The most distinctive residue of this site is an arginine, a positive charge on a strand whose neighbors are mostly nonpolar, with an aspartate directly before it. The strand belongs to an anti-sigma factor antagonist from Mycolicibacterium psychrotolerans, and nearby helix residues complete the site. The binder is a nanobody, numbered sequentially along the chain shown. Both the structures and the verdicts on binding below are computed, not measured: a model predicts each interface and judges it.

Target sequence: MIVVSDETTQADGHTALPSDRLFALDAIPMDGVVVLAARGEVDLTTAPVLADAIASHLAAAPYGLIVDLSNVDFLASAGMTVLLEGHQSARRSEKRFGVVADGRGTSRPMKLMGLDRELSLHATLSDALSDFR
Starting nanobody: QVQLQESGGGLVQPGGSLRLSCAASGDLSNLYSVGWYRQAPGHQRELVAVKTSKGTIYYTESVKGRFTISRDNARKMVYLQMNSLKPEDTAVYYCNALLLYVTPTRYELDQYWGQGTQVTVSS

Predicted structure:
């Protein structure tokens, strides 16, 4: 069950999705980089949607991809796997792959699992975009 | 809008079997997955089984080999066959559907629930 309202507590500045919307993602082209701005939760059931978005937009982005998790409330291990596989795919295609995360439900679990050694993690989208220049 | 209605719950002895049914209505053209969740008193709702539109099936470890999710597209039905039931399987079981809407620049995944059906496994 997705409980959006009471437990989000605005710790990360998130805007809650409508109660029947589990996950959403916008693809935003920015000068040869595509930013995938995700919202909601990334878990076993939603992670394949993120994976499909990464695969589709990485092919279309000449320089690379940024996955922006600033509005993601929770990132489970399935989502972390998707990010690692996206990173590996980008490397095989000689493209950049950045991740924006600075929340208790995203960057903290990734750092505890050691993903900051594998992924380019940035606190803000501005920092991630600067790295592409 | 999608509506889901479960049936088939009840009281059963350990080792017994039940088949849960979920009738779906409304616009299912963007159906991404169907699944079953359960919630026991004092516990969080947990995923039991999910079947995606592409045919991928997942079961939580405690039910593997005992439960089978299936779908009848013509009748708009989702089933959960539960065999070798244990007291630990006692819970309210909820049917779940996810619908995926995609444009070139946006992905939206919407979730729908049934009202639940009680399964009680006791001697």
């Amino acid at each position: 069950m997705i409980v959006v309202s009471d437990e989000t507590t605005q710790a990360d500045g998130h805007t809650a999705l409508p109660s029947d919307r589990l996950f959403a993602l916008d693809a935003i082209p920015m000068d040869g980089v595509v930013v995938l701005a995700a919202r909601g939760e990334v878990d076993l059931t939603t992670a394949p949607v993120l994976a499909d978005a990464i695969a589709s937009h990485l092919a279309a982005a000449p320089y690379g991809l940024i996955v922006d998790l600033s509005n993601v409330d929770f990132l489970a291990s399935a989502g972390m796997t998707v990010l690692l596989e996206g990173h590996q795919s980008a490397r095989r295609s000689e493209k950049r792959f950045g991740v924006v995360a600075d929340g208790r439900g995203t960057s903290r679990p990734m750092k505890l699992m050691g993903l900051d050694r594998e992924l380019s993690l940035h606190a803000t989208l501005s920092d991630a975009l600067s790295d592409f220049r | 809008q999608v509506q889901l209605q479960e049936s088939g719950g009840g009281l059963v002895q350990p080792g017994g079997s039940l088949r849960l049914s979920c009738a779906a209505s409304g616009d299912l053209s963007n159906l991404y997955s169907v699944g079953w969740y359960r919630q026991a008193p004092g516990h969080q709702r947990e995923l039991v089984a999910v079947k995606t539109s592409k045919g991928t099936i997942y079961y939580t470890e405690s039910v593997k080999g005992r439960f089978t999710i299936s779908r009848d597209n013509a009748r708009k039905m989702v089933y959960l066959q539960m065999n070798s039931l244990k007291p630990e399987d006692t819970a309210v079981y909820y049917c779940n559907a996810l619908l995926l809407y995609v444009t070139p620049t946006r992905y939206e995944l919407d979730q729908y629930w049934g009202q639940g059906t009680q399964v009680t496994v006791s001697s």

The arginine is Arg21. In the starting model, Glu108 and Asp110 of the nanobody's CDR3 both form salt bridges with it. CDR3 also pairs backbone to backbone with target residues Asp20, Leu22, Phe23, Leu25 and Ala27. Each round below mutates the best design so far, called the parent.

### Round 1: positions 32, 58 and 107

Three tyrosines change together: tyrosine 32 to arginine in CDR1, tyrosine 58 to isoleucine in CDR2, and tyrosine 107 to isoleucine in CDR3. In the parent, Tyr32 touches the target's Val49 and Tyr58 covers Leu44. Tyr107 packs against Leu25, Val49, Ala53 and His57, and hydrogen-bonds to His57.

The model's call for this triple variant is that predicted binding goes down, so the parent stays. Arg32 only grazes Pro48 and Val49, Ile58 finds no lasting partner, and Ile107 keeps Leu25 and Ala53 but loses Val49 and His57. Lys54 also loses its salt bridge with Asp52. Isoleucine has no polar group to replace tyrosine's hydroxyl, which may explain the lost hydrogen bond.

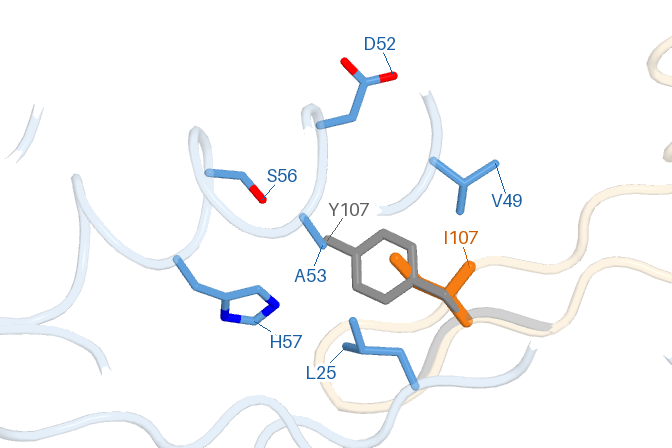
Tyrosine 107 to isoleucine, with the old side chain in gray, the new one in orange and target residues, including Leu25, Val49, Ala53 and His57, in blue. Dashes in these pictures mark polar contacts in a single prediction; a bond that most other predictions lack is treated as absent in the text.

### Round 2: positions 32 and 112

Tyrosine 32 to valine is joined by tyrosine 112 to aspartate, near the end of CDR3. Tyr32 still rests on Val49, while Tyr112 has no steady contact with the target.

Against this target, the variant is predicted to be a worse binder than the parent, which is kept. Asp112 gains a hydrogen bond and packing with Ser19, but Val32 touches nothing steadily and the Lys54 salt bridge with Asp52 is gone. Valine is much smaller than tyrosine, a likely reason for the lost contact with Val49.

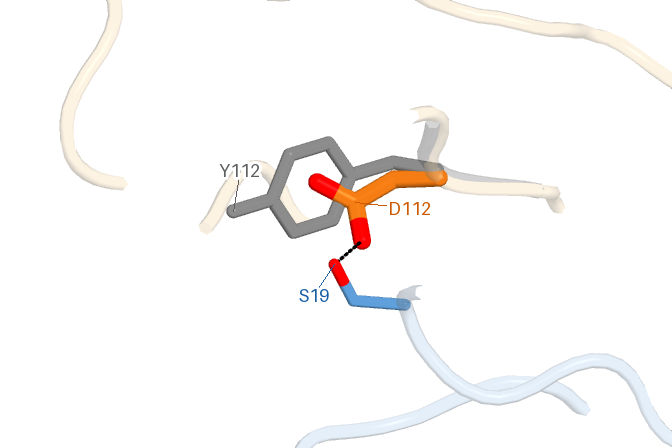
Tyrosine 112 to aspartate beside the target's Ser19, with the old binder laid onto the new pose.

### Round 3: positions 32 and 108

Tyrosine 32 to histidine comes with glutamate 108 to isoleucine in CDR3. Tyr32 packs against Val49; Glu108 both packs against Arg21 and forms a salt bridge with it.

Relative to the parent, this pair is predicted to bind better, and both mutations are carried forward. The His32 side chain now hydrogen-bonds to the backbone of Thr45, and Ile108 packs against Arg21 and Ala24. Elsewhere, the backbone of Pro104 gains a hydrogen bond to His57. One salt bridge is lost, but Asp110 still pairs with Arg21, which may make the nonpolar replacement affordable.

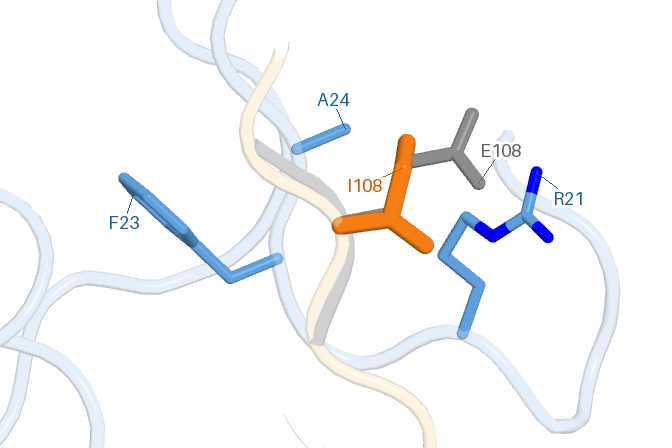
Glutamate 108 to isoleucine, with the target's Arg21, Phe23 and Ala24.

### Round 4: positions 107 and 110

Tyrosine 107 to histidine is paired with aspartate 110 to asparagine. Tyr107 holds the same four target residues as before, with its hydrogen bond to His57. Asp110 packs against Arg21 and forms a salt bridge with it, although Asp20, a like charge, is close.

The modelled verdict on this variant: impaired binder. The parent remains. His107 keeps its backbone pairing with Leu25 and its packing on Val49 and Ala53, but no longer reaches His57. Asn110 makes only slight contact with Val3, Asp20 and Arg21. Asparagine is neutral, so it cannot form the salt bridge, a plausible part of the loss.

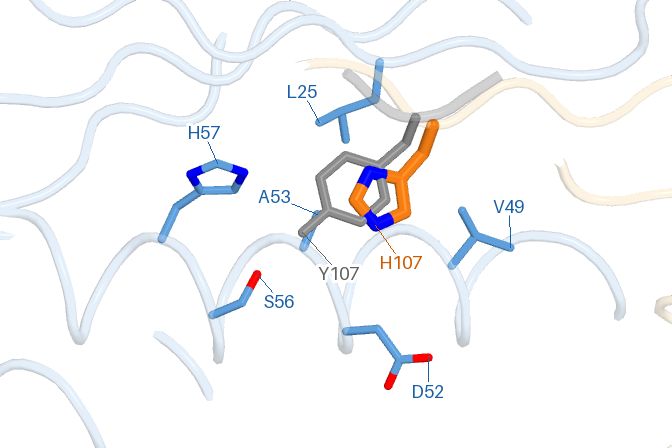
Tyrosine 107 to histidine, with target residues including Leu25, Val49, Ala53 and His57.

### Round 5: positions 58 and 100

Tyrosine 58 to phenylalanine removes a hydroxyl in CDR2, and leucine 100 to methionine exchanges one nonpolar side chain for another in CDR3. Tyr58 packs on Leu44 and Leu100 on Val49.

The prediction for this pair is that binding is down, and the parent is retained. Both new side chains keep their predecessors' contacts. The losses appear elsewhere: Lys54 no longer pairs with Asp52, and Ile108 leaves Ala24. The contacts do not show how either mutation causes this.

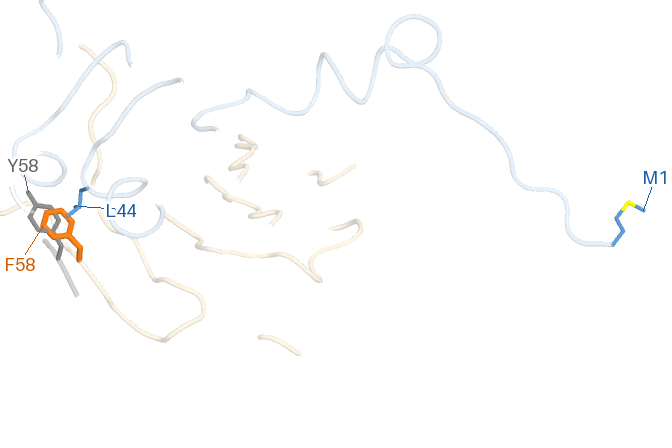
Tyrosine 58 to phenylalanine, with the target's Met1 and Leu44.

### Round 6: positions 107, 109 and 111

Three CDR3 residues change: tyrosine 107 to isoleucine, leucine 109 to serine, and glutamine 111 to glutamate. Tyr107 spans Leu25, Val49, Ala53 and His57. Leu109 packs against Phe23, Thr46 and Val49, and Gln111 against Leu22; both also pair through their backbones with the target strand.

With regard to the target, the triple variant is expected to be a far worse binder than the parent, which stands. The model finds no reliable placement, so no new contacts can be read. Small, polar serine is a poor substitute for leucine in a largely nonpolar setting, which may contribute.

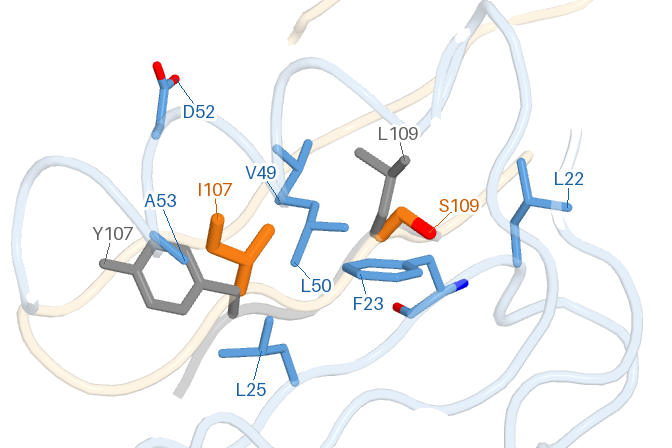
Tyrosine 107 to isoleucine and leucine 109 to serine, laid onto the earlier design's pose, near target residues including Leu22, Phe23, Leu25 and Val49.

### Round 7: positions 100 and 110

Leucine 100 to valine shortens a side chain that packs on Val49. Aspartate 110 to glutamine replaces the residue that forms a salt bridge with Arg21.

Relative to the parent, the pair is predicted to bind much worse, so neither mutation is kept. The modelled complex is too uncertain to describe new contacts. Glutamine carries no charge and cannot restore the salt bridge, one possible reason, though leucine 100 was changed in the same step.

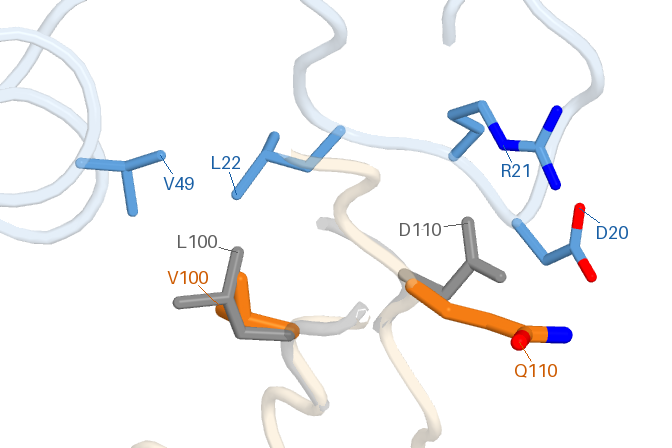
Leucine 100 to valine and aspartate 110 to glutamine, laid onto the earlier design's pose, with the target's Asp20, Arg21, Leu22 and Val49.

### Round 8: positions 107 and 110

Tyrosine 107 to leucine keeps a sizeable nonpolar side chain but gives up the ring and hydroxyl of a residue that meets Leu25, Val49, Ala53 and His57. Aspartate 110 to serine removes the charge facing Arg21.

For this variant the computed verdict is a severely impaired binder, and the parent is unchanged. Again the model settles on no dependable pose. Neither new side chain can supply what it replaces, the hydrogen bond to His57 or the salt bridge, but their separate costs cannot be told apart.

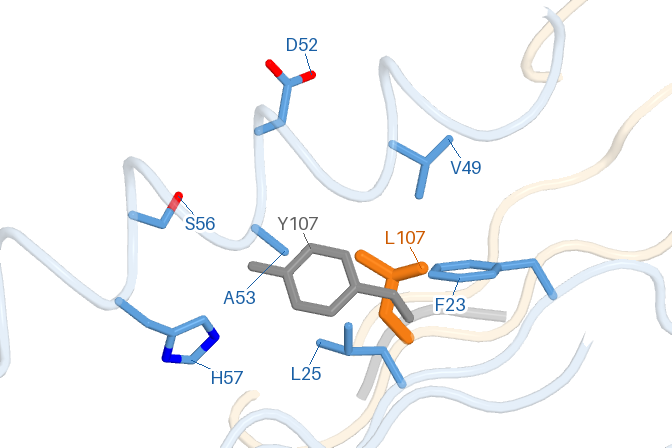
Tyrosine 107 to leucine, with target residues including Leu25, Val49, Ala53 and His57.

### Round 9: positions 30 and 102

Asparagine 30 to arginine adds a positive charge in CDR1, and valine 102 to threonine makes a CDR3 side chain more polar. Neither original residue has a steady contact with the target.

The call here is that predicted binding goes up; both mutations join the parent. Yet Arg30 and Thr102 do not touch the target steadily either. Gln111 gains packing on Asp20 while Ile108 loses Ala24. These small exchanges do not explain the gain.

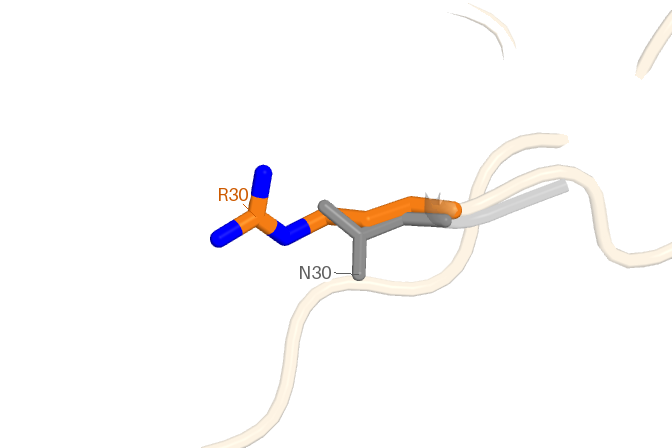
Asparagine 30 to arginine, with no target residue close enough to be drawn.

### Round 10: positions 50, 98 and 112

Valine 50 to asparagine in CDR2 is combined with leucine 98 to phenylalanine and tyrosine 112 to glutamate in CDR3. Val50 packs on Thr45, Leu98 packs on Leu22, and Tyr112 is free of the target.

Against this site, the triple variant is modelled as a far worse binder than the parent, which is retained. The whole pose shifts. Asn50 scarcely meets Thr45, Phe98 moves onto Thr45, and Glu112 touches nothing steadily. His32 loses its hydrogen bond, and Gln111 its packing on Leu22. Phenylalanine is bulkier than leucine and may not fit the same space.

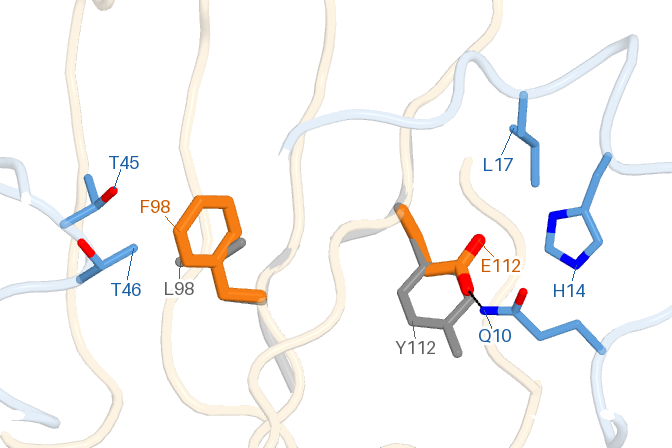
Leucine 98 to phenylalanine and tyrosine 112 to glutamate, with the old binder laid onto the new pose and target residues including Leu17, Thr45 and Thr46.

### Round 11: positions 58, 109 and 112

Tyrosine 58 to histidine, leucine 109 to valine and tyrosine 112 to phenylalanine are made together. Tyr58 packs on Leu44; Leu109 packs on Phe23, Thr46 and Val49; Tyr112 has no steady target contact.

Relative to the parent, this combination is expected to bind better, and all three mutations are carried forward. His58 still covers Leu44, and Phe112 remains clear of the target. Val109 keeps its backbone pairing and earlier packing and adds Leu22, while Gln111 loses Asp20. Valine is smaller but still nonpolar, which plausibly suits these neighbors.

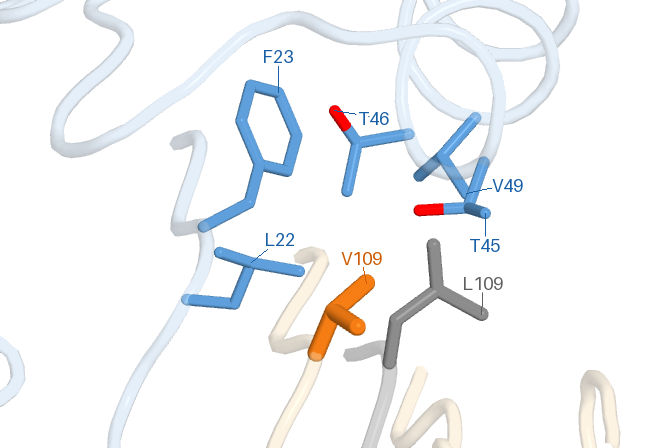
Leucine 109 to valine, with the target's Leu22, Phe23, Thr45, Thr46 and Val49.

### Round 12: positions 100 and 106

Leucine 100 to phenylalanine enlarges the side chain on Val49. Arginine 106 to phenylalanine replaces a positive charge that forms a salt bridge with Asp26.

The model's verdict on this double variant is an impaired binder, so the parent stays. Phe100 still packs on Val49, and Phe106 lies against Asp26, but the pose shifts. An uncharged ring cannot form a salt bridge with aspartate, a likely contributor.

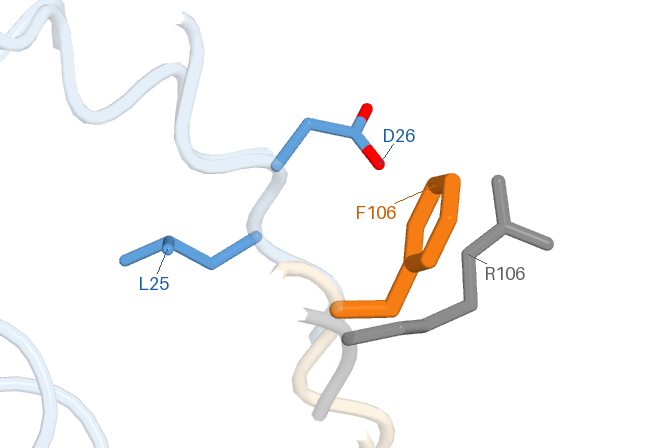
Arginine 106 to phenylalanine, with the old binder laid onto the new pose and the target's Leu25 and Asp26.

### Round 13: positions 58 and 110

Histidine 58 to tyrosine restores the starting residue, and aspartate 110 to glutamate lengthens the side chain while keeping its charge. His58 packs on Leu44, and Asp110 forms a salt bridge with Arg21.

The call for this pair is that predicted binding is flat; neither mutation is adopted. Tyr58 still covers Leu44. Glu110 loses the salt bridge and sits near the like-charged Asp20, and Val109 leaves Leu22. The contacts do not show why these losses cost nothing overall.

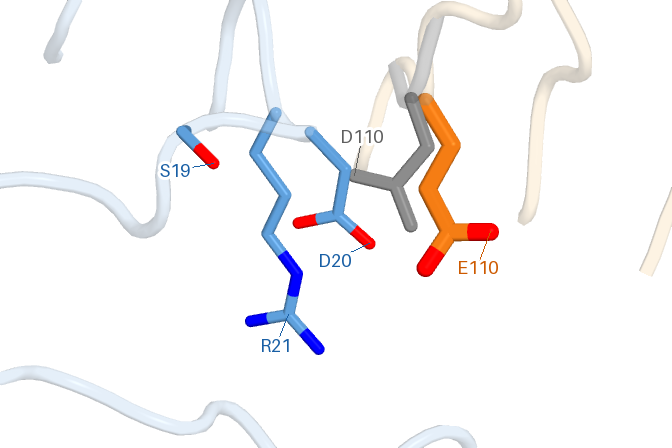
Aspartate 110 to glutamate, with the target's Ser19, Asp20 and Arg21.

### Round 14: positions 54 and 98

Lysine 54 to glutamine removes the CDR2 charge paired with Asp52. Leucine 98 to phenylalanine alters a residue that packs on Leu22 and Thr45.

Regarding this target, the variant is predicted to be a far worse binder than the parent, which remains. Gln54 has no steady contact, whereas Phe98 keeps both of its predecessor's. His32 loses its bond to Thr45, and Val109 its packing on Leu22. Neutral glutamine cannot replace lysine's salt bridge, which may account for part of the drop.

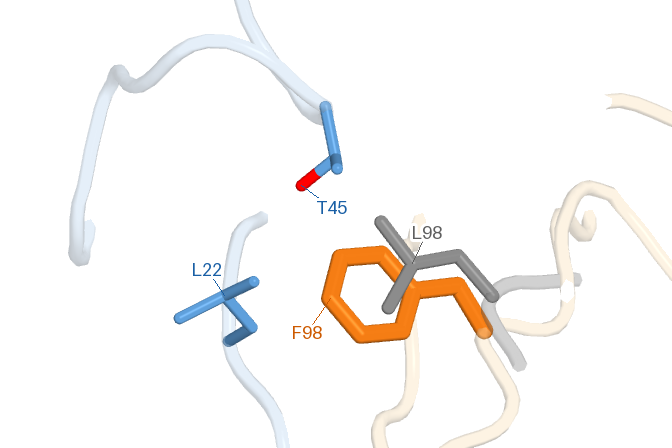
Leucine 98 to phenylalanine, with the target's Leu22 and Thr45.

### Round 15: positions 107 and 109

Tyrosine 107 to leucine is made with valine 109 to alanine. Tyr107 packs on Leu25, Val49, Ala53 and His57 and hydrogen-bonds to His57; Val109 packs on Leu22, Phe23, Thr46 and Val49.

Relative to the parent, the pair is predicted to bind much worse, and it is set aside. No trustworthy pose emerges to show new contacts. Alanine offers less nonpolar surface than valine, and leucine lacks tyrosine's hydroxyl; either loss could matter.

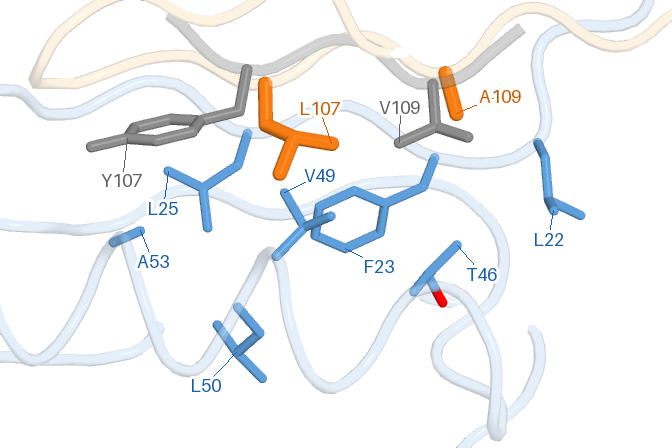
Tyrosine 107 to leucine and valine 109 to alanine, laid onto the earlier design's pose, near target residues including Leu22, Phe23, Leu25, Thr46 and Val49.

### The final design

The overall best is the variant from round 11, predicted to bind far better than the starting nanobody.

Final nanobody: QVQLQESGGGLVQPGGSLRLSCAASGDLSRLHSVGWYRQAPGHQRELVAVKTSKGTIHYTESVKGRFTISRDNARKMVYLQMNSLKPEDTAVYYCNALLLYTTPTRYIVDQFWGQGTQVTVSS

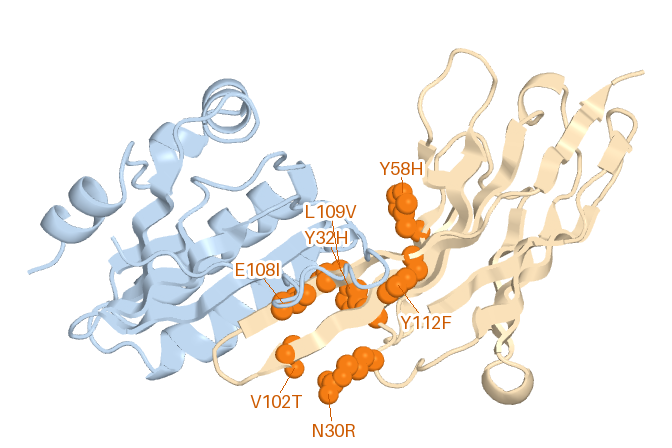
The whole final complex, with the target in pale blue, the binder in pale orange and the side chains that differ from the start as orange spheres.

### What this target wants from a binder

The predictions favor a CDR3 that pairs with the target strand and fills the nonpolar surface beside it. Position 107 favors tyrosine: every variant with isoleucine, leucine or histidine there ranks lower, though always alongside other mutations. Position 109 favors a nonpolar side chain of some size, with valine in the best design; serine and alanine appear only in much poorer variants. Leucine is the safest choice at 98 and 100, since no variant replacing it ranks higher.

Charge matters in particular places. Asp110 faces Arg21, and the neutral replacements all fall in losing combinations, while glutamate comes out level. Lys54 opposite Asp52 and Arg106 opposite Asp26 are also best kept, though each was tested only once, with a partner. At 108, nonpolar isoleucine appears in a favored pair, so Arg21 does not seem to need two acidic partners.

At the edges, histidine at 32 is favored over arginine and valine, and either histidine or tyrosine seems to serve at 58. At 112, the acidic replacements belong to poorer variants and phenylalanine to a better one. The gain with Arg30 and Thr102 remains unexplained. Above all, the predictions advise against replacing Tyr107, neutralizing Asp110, or placing a very small or polar side chain at 109. Each lesson from combined mutations stays provisional.